The starting design is an 82-residue helical minibinder, and its target is a DUF3024 domain-containing protein from Alphaproteobacteria. Every structure and every effect on binding described here is computed, not measured in a laboratory.

Target sequence: MYDLRMLYDETVARIEAFDDANGGGVGSYKNKGSCHLYLLETEAPIARLKPTGNGDEVRLGYWSHRRKWEDIDDMGGVVMPLDDALEFIANEAIFWTWT

Starting design: QSPLEAALERLQATAERIAKENPDIASYVEEFLKEVRGAKRMSELAKAVNKFQDQIVNLISETEMEQVEDVIEDYVEEFRNQ

Backbone model:
């Protein structure tokens, strides 16, 4: 039986594996159905990933200049499979603005 | 009173109210509030939040969990902005 908590935990495990493969240094916390990533060394926020419940898709958020987590989006969200999201986060400057 | 202190007061008030309605979580709330007050770095706060949420998610209603999550979000935002 799937539930959002189990899907969230699986998502966190995959994020941690990706981080370990890339040298580590990313922390996370869960709240409101989302995983929030931050850099351990500087404590800077990186990204928010919210499982959509549709396969391994996640909706992406970032820490905005308004000093809060916001969805990347004008029209309903940037949503993609988790591996694509992790590559997107790794390569997009918006997630590293505060680091 | 600072925005961080105000956010902590709301977090404490919400968590303690829910503990009165759900006595099984009372010790988890007490431990959580001590950990939050003692956290000096985001990693310490994150650990406390993750642990507390795991401890209580199956012991309170979905509505109560949403109320807890709202006040946690507010506190974390203020913690980052101090």
């Amino acid at each position: 039986m799937y539930d959002l908590r189990m899907l969230y935990d699986e998502t966190v495990a995959r994020i941690e594996a990706f981080d370990d493969a890339n040298g580590g240094g990313v922390g996370s916390y869960k709240n409101k159905g989302s995983c929030h990533l931050y850099l351990l060394e500087t404590e800077a926020p990186i990204a928010r990933l919210k499982p959509t419940g549709n396969g391994d898709e996640v909706r992406l958020g970032y820490w905005s200049h308004r000093r809060k987590w916001e969805d990347i989006d004008d029209m309903g969200g940037v949503v993609m499979p988790l591996d694509d999201a992790l590559e997107f986060i790794a390569n997009e400057a918006i997630f590293w603005t505060w680091t | 009173q600072s925005p961080l202190e105000a956010a902590l007061e709301r977090l404490q008030a919400t968590a303690e109210r829910i503990a009165k309605e759900n006595p099984d979580i009372a010790s988890y709330v007490e431990e959580f509030l001590k950990e939050v007050r003692g956290a000096k770095r985001m990693s310490e706060l994150a650990k406390a939040v993750n642990k507390f949420q795991d401890q209580i998610v199956n012991l309170i209603s979905e509505t109560e969990m949403e109320q807890v999550e709202d006040v946690i979000e507010d506190y974390v935002e203020e913690f980052r902005n101090q």

The binder lays helices 3 and 4 against the target's strands and neighbouring loops. On helix 3, Met42 and Ala46 rest on target Tyr29 and Tyr38, while Asn50 and Gln53 hydrogen bond to a strand's backbone. Binder Asp54, Asp70 and Glu73 offer negative charges to target Lys30 and Lys32, and the end of helix 4 reaches target Pro45, Trp63 and Arg67. Each mutant is made from, and compared with, the best design so far, called the incumbent.

The first mutant changes Val76 to Glu on helix 4, and predicted binding moves downward. Valine rests against target Tyr29. Glutamate keeps that contact and adds hydrogen bonds to target Tyr29 and Trp69. These may not repay the cost of stripping water from a charged group among aromatic rings, so Val76 stays.

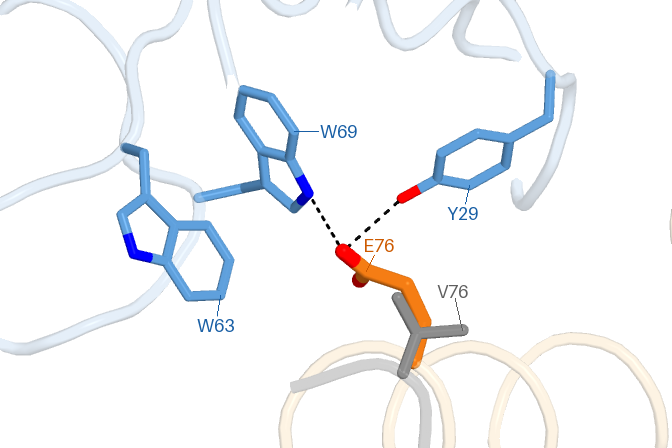
Val76 to Glu, with the old side chain in gray, the new one in orange, and target Tyr29, Trp63 and Trp69 in blue. In every panel, a dashed line is a polar contact in that particular model; the description keeps to bonds found in a majority of the models.

Asn58 to Gln with Glu73 to Trp gives a large loss in predicted affinity. Asn58 sits in a loop with no lasting target contact, whereas Glu73, on helix 4, forms a salt bridge with target Lys32. The mutant cannot be placed reliably on the target. Trading that charge pair for a bulky ring is the likelier cause, though the two changes are not separated.

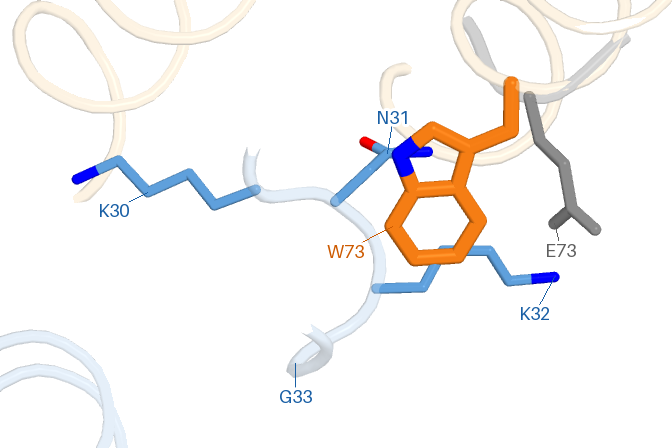
Glu73 to Trp, laid onto the earlier design's pose, with target Lys30, Asn31 and Lys32.

On helix 1, Ala6 to Gln leaves modelled binding about as it is. Neither residue keeps contact with the target. A salt bridge appears elsewhere, between binder Asp54 and target Arg5, without evident benefit, and the change is not kept.

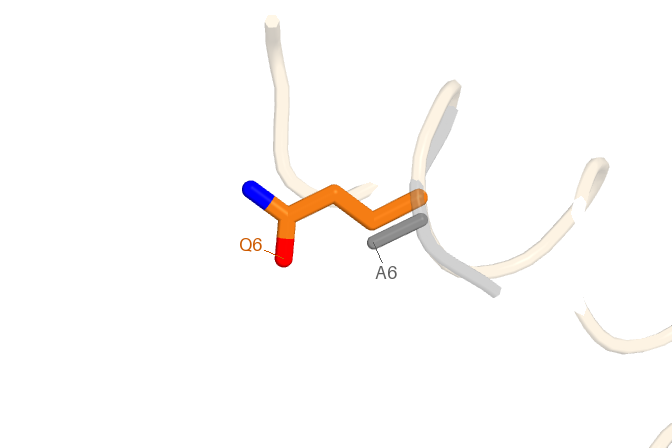
Ala6 to Gln, with no target residue close enough to draw.

Met42 to Trp is a long step backward from the incumbent in predicted binding. Methionine, early in helix 3, nestles against target Tyr29, Tyr38 and Glu43, and its backbone hydrogen bonds to that glutamate. With tryptophan, no trustworthy complex emerges. A flexible chain can probably follow this surface in a way that a broad, rigid ring cannot.

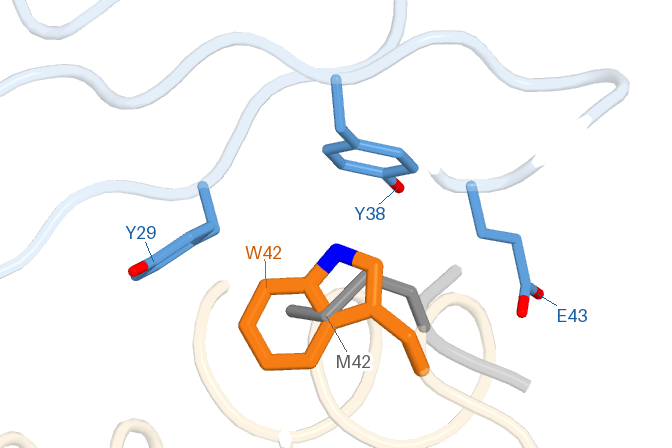
Met42 to Trp, with target Tyr29, Tyr38 and Glu43.

Gln53 to Arg with Asp54 to Asn makes computed binding much weaker. On helix 3, Gln53 hydrogen bonds to target Asn31 and the backbone of Lys30, while Asp54 pairs with that lysine's charge. The mutant's placement is uncertain. Removing an acid and adding a base beside a lysine plausibly turns attraction into repulsion, but neither change can be blamed alone.

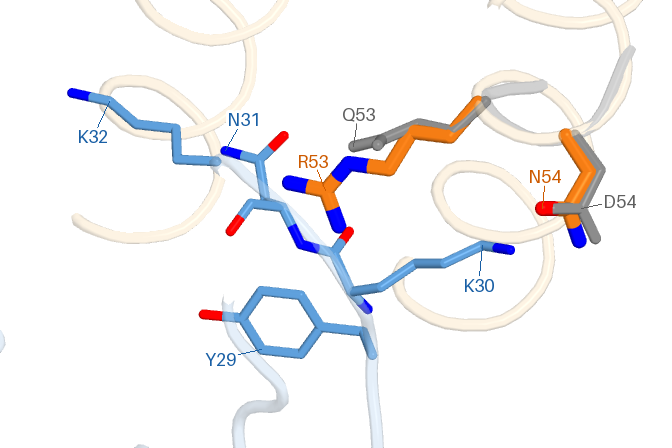
Gln53 to Arg and Asp54 to Asn, laid onto the earlier design's pose, with target Lys30, Asn31 and Lys32.

After Asn50 to Phe, predicted binding drops steeply. From the middle of helix 3, asparagine touches target Tyr29 and hydrogen bonds to the backbone of target Ser28 and Lys30. Phenylalanine is bulkier and its side chain cannot make those bonds, which may be why the mutant finds no convincing position.

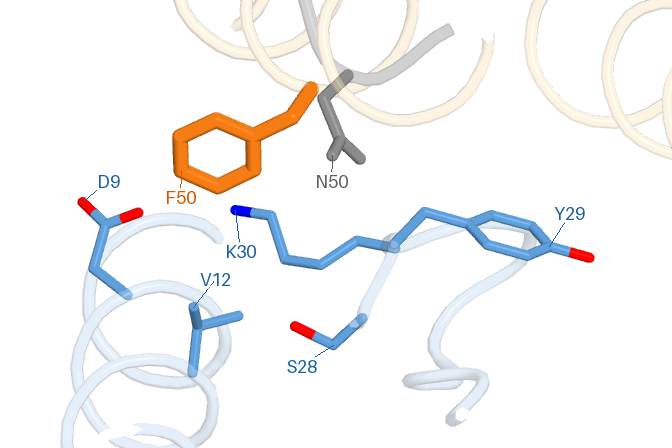
Asn50 to Phe, with target Ser28, Tyr29 and Lys30.

Val57 to Glu with Glu69 to Gln brings a loss in modelled affinity. On helix 3, Val57 only grazes target Arg5, and glutamate forms a salt bridge with it. On helix 4, Gln69 still touches target Asn31 and Lys32 but lacks Glu69's hydrogen bond to the Lys32 backbone. Binder Gln53 also lets go of Asn31. The losses around this loop seem to outweigh the new charge pair.

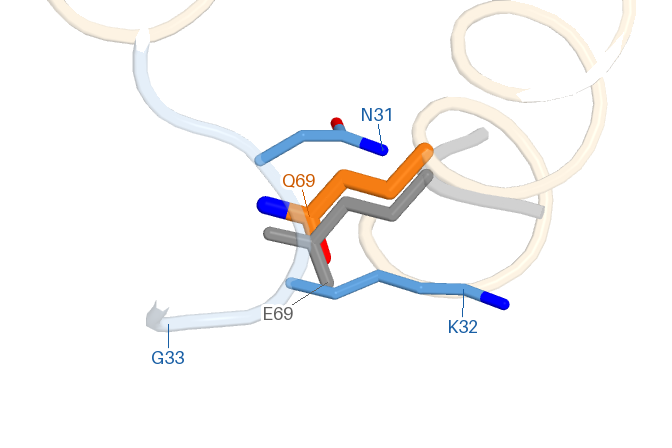
Glu69 to Gln, with target Asn31, Lys32 and Gly33.

On helix 4, Asp70 to Phe with Ile72 to Leu greatly weakens predicted binding. Asp70 forms a salt bridge with target Lys32, and Ile72 leans on target Asn31. The mutant has no dependable bound structure to inspect, so the lost charge, the altered branching or both could be responsible. The starting design is still the incumbent.

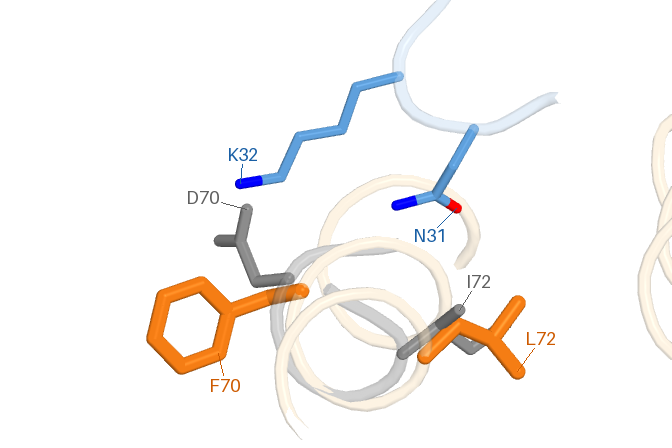
Asp70 to Phe and Ile72 to Leu, with target Asn31 and Lys32.

Val49 to Leu is a large improvement over the incumbent in predicted binding. Valine, on helix 3, only brushes target Lys30, whereas leucine, longer by a carbon, reaches the target's Tyr29. Binder Ala46 loses contact with that tyrosine, and binder Gln53 with target Asn31, but better nonpolar cover of the ring apparently matters more. This mutant becomes the incumbent.

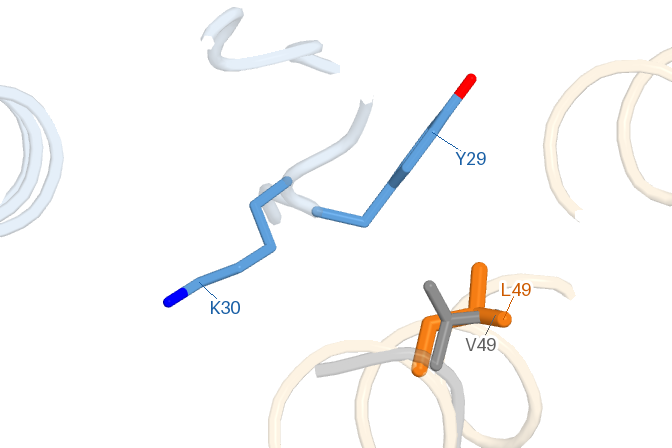
Val49 to Leu, with target Tyr29 and Lys30.

Asn50 to Ser with Glu73 to Leu makes modelled binding far weaker. Serine may be too short to preserve asparagine's bonds to the target backbone, and leucine cannot replace the salt bridge to target Lys32. The mutant does not settle into a credible complex, and the share owed to each change is unclear.

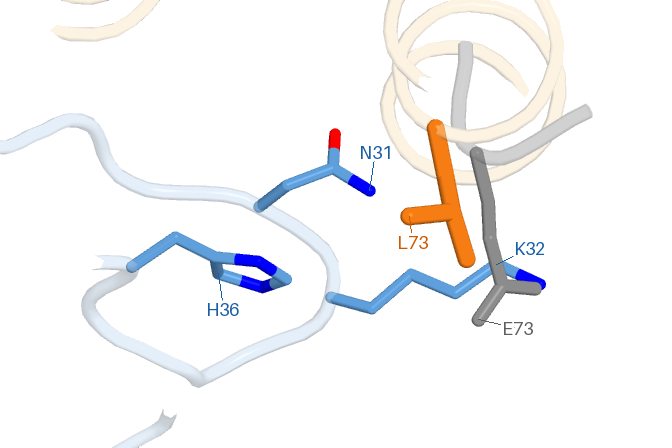
Glu73 to Leu, with target Asn31, Lys32 and His36.

With Arg80 to Phe and Asn81 to Ser, at the end of helix 4, predicted binding moves upward. Arg80 touches target Pro45 and Trp63 and hydrogen bonds to the backbone of target Glu43. Phenylalanine gives up the bond, keeps the packing, and also meets target Tyr29, Tyr38 and Trp69. Ser81 loses Asn81's hydrogen bonds to target Arg67 and only skims the surface. Seating a ring in an aromatic hollow is the likely benefit, although neither change is tested alone. Both join Leu49 in the incumbent.

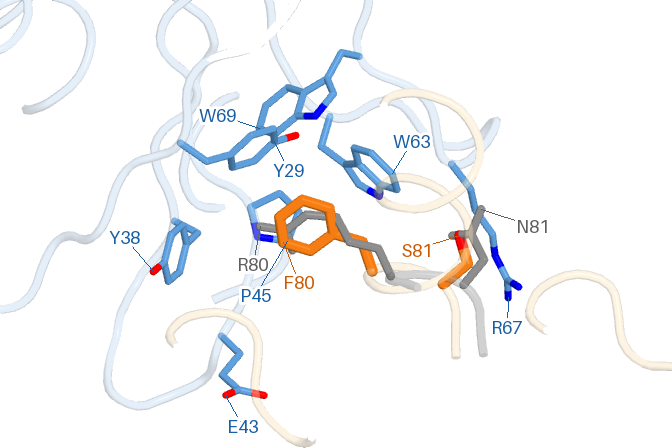
Arg80 to Phe and Asn81 to Ser, with target Tyr29, Tyr38, Pro45, Trp63, Arg67 and Trp69.

Ala46 to Ile with Glu77 to Arg produces a large loss in computed affinity. On helix 3, Ile46 adds target Tyr29 to alanine's contact with Tyr38, but binder Met42, Leu49 and Asn50 all come away from Tyr29. On helix 4, Arg77 still touches target Trp63 and Lys68 but loses glutamate's salt bridge to the lysine. Crowding and charge repulsion may both contribute.

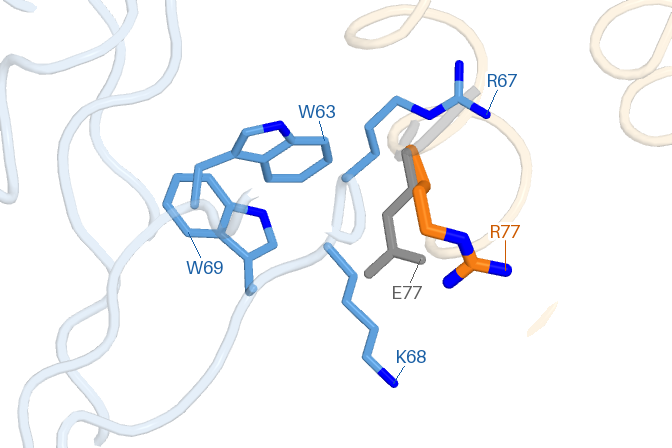
Glu77 to Arg, with target Trp63, Arg67 and Lys68.

On helix 1, Glu21 to Arg leaves predicted binding essentially unchanged. Neither side chain engages the target steadily, which probably explains why reversing this charge matters so little. The incumbent keeps Glu21.

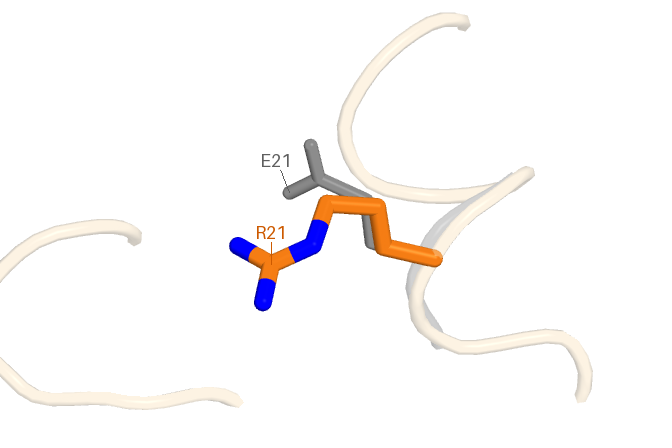
Glu21 to Arg, with no target residue near enough to show.

Gln53 to Asn with Leu59 to Glu is neither a clear gain nor a clear loss in modelled binding. The shorter Asn53 still lies against target Lys30 but no longer hydrogen bonds to its backbone or to target Asn31, as glutamine does in the current incumbent. Binder position 59, in a loop, has no regular contact either way. Neither change is adopted.

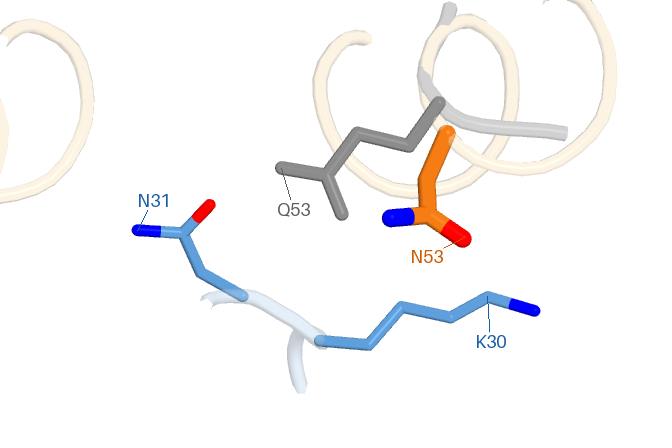
Gln53 to Asn, with target Lys30 and Asn31.

Val76 to Thr makes predicted binding little different. Threonine has nearly valine's shape and keeps the contact with target Tyr29. Set beside the earlier glutamate, this suggests that the site tolerates a small polar group better than a longer, charged one. Val76 remains.

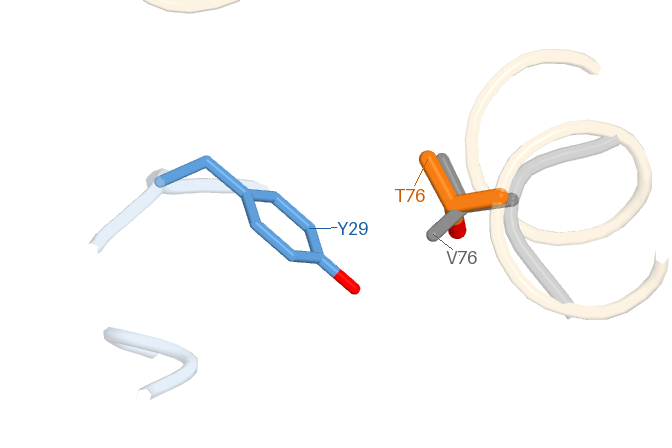
Val76 to Thr, with target Tyr29.

After Glu73 to Leu alone, computed binding moves downward. The salt bridge to target Lys32 disappears, leucine makes only glancing contact, and binder Glu69 and Ile72 stop packing against target Asn31. Together with the earlier mutants at this position, that points to a need for the acid. The steeper fall when Asn50 to Ser came with it hints that serine did harm too, though the incumbent then was different.

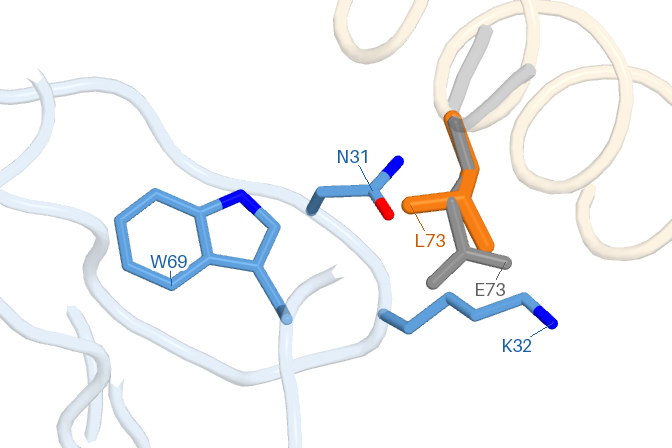
Glu73 to Leu, with target Asn31, Lys32 and Trp69.

On helix 3, Gln53 to Asn by itself leaves predicted binding about where it is. Again the contact with target Lys30 survives while the hydrogen bonds go, so those bonds appear to add little. It is therefore unlikely that Leu59 to Glu was masking a loss in the earlier pair. The incumbent stands.

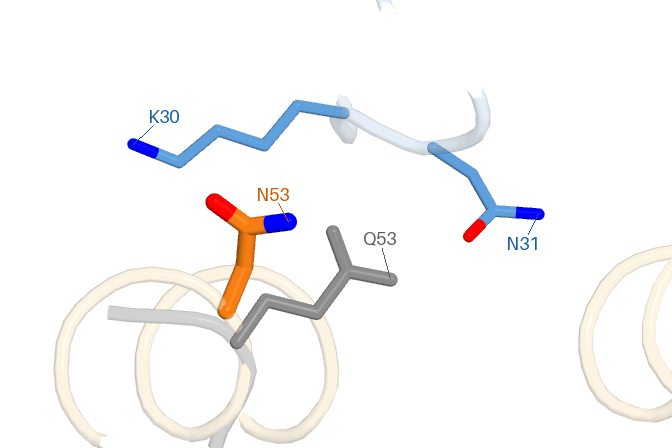
Gln53 to Asn, beside target Lys30 and Asn31.

The best design overall carries Val49 to Leu, Arg80 to Phe and Asn81 to Ser. It is predicted to bind far better than the start, and its interface is modelled with confidence.

Final design: QSPLEAALERLQATAERIAKENPDIASYVEEFLKEVRGAKRMSELAKALNKFQDQIVNLISETEMEQVEDVIEDYVEEFFSQ

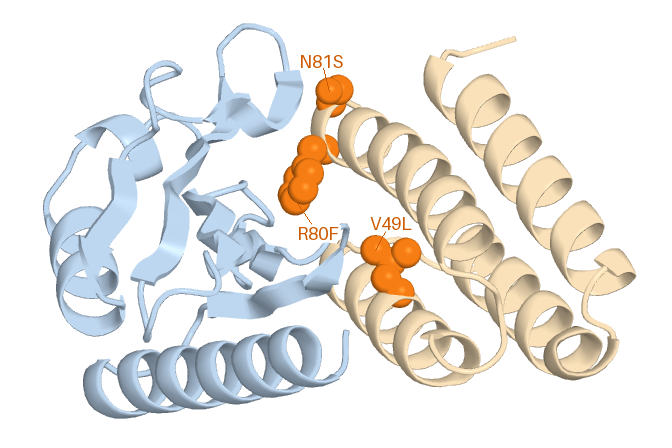
The final complex, with the target in pale blue, the binder in pale orange, and side chains that differ from the start as orange spheres.

Against this target, the predictions favor well-fitted nonpolar side chains on the aromatic surface around Tyr29. Leucine at binder position 49 has the clearest support, and phenylalanine at 80, tested only alongside Ser81, extends the packing across target Tyr38, Pro45, Trp63 and Trp69. Around them, the favored binder keeps a flexible Met42, a compact, uncharged valine or threonine at 76, and probably a small residue at 46.

On the polar side, the predictions favor binder Asn50 against the strand backbone and Glu73 facing target Lys32. The binder's acids at 54, 70 and 77, opposite target Lys30, Lys32 and Lys68, also look worth keeping, as does Glu69, though that evidence comes from paired changes. Position 53 accepts either amide, and the tested sites on helix 1 make little difference. The changes to avoid are large rings at 42 or 50, a carboxylate at 76, and the loss or reversal of the negative charges facing the target's lysines.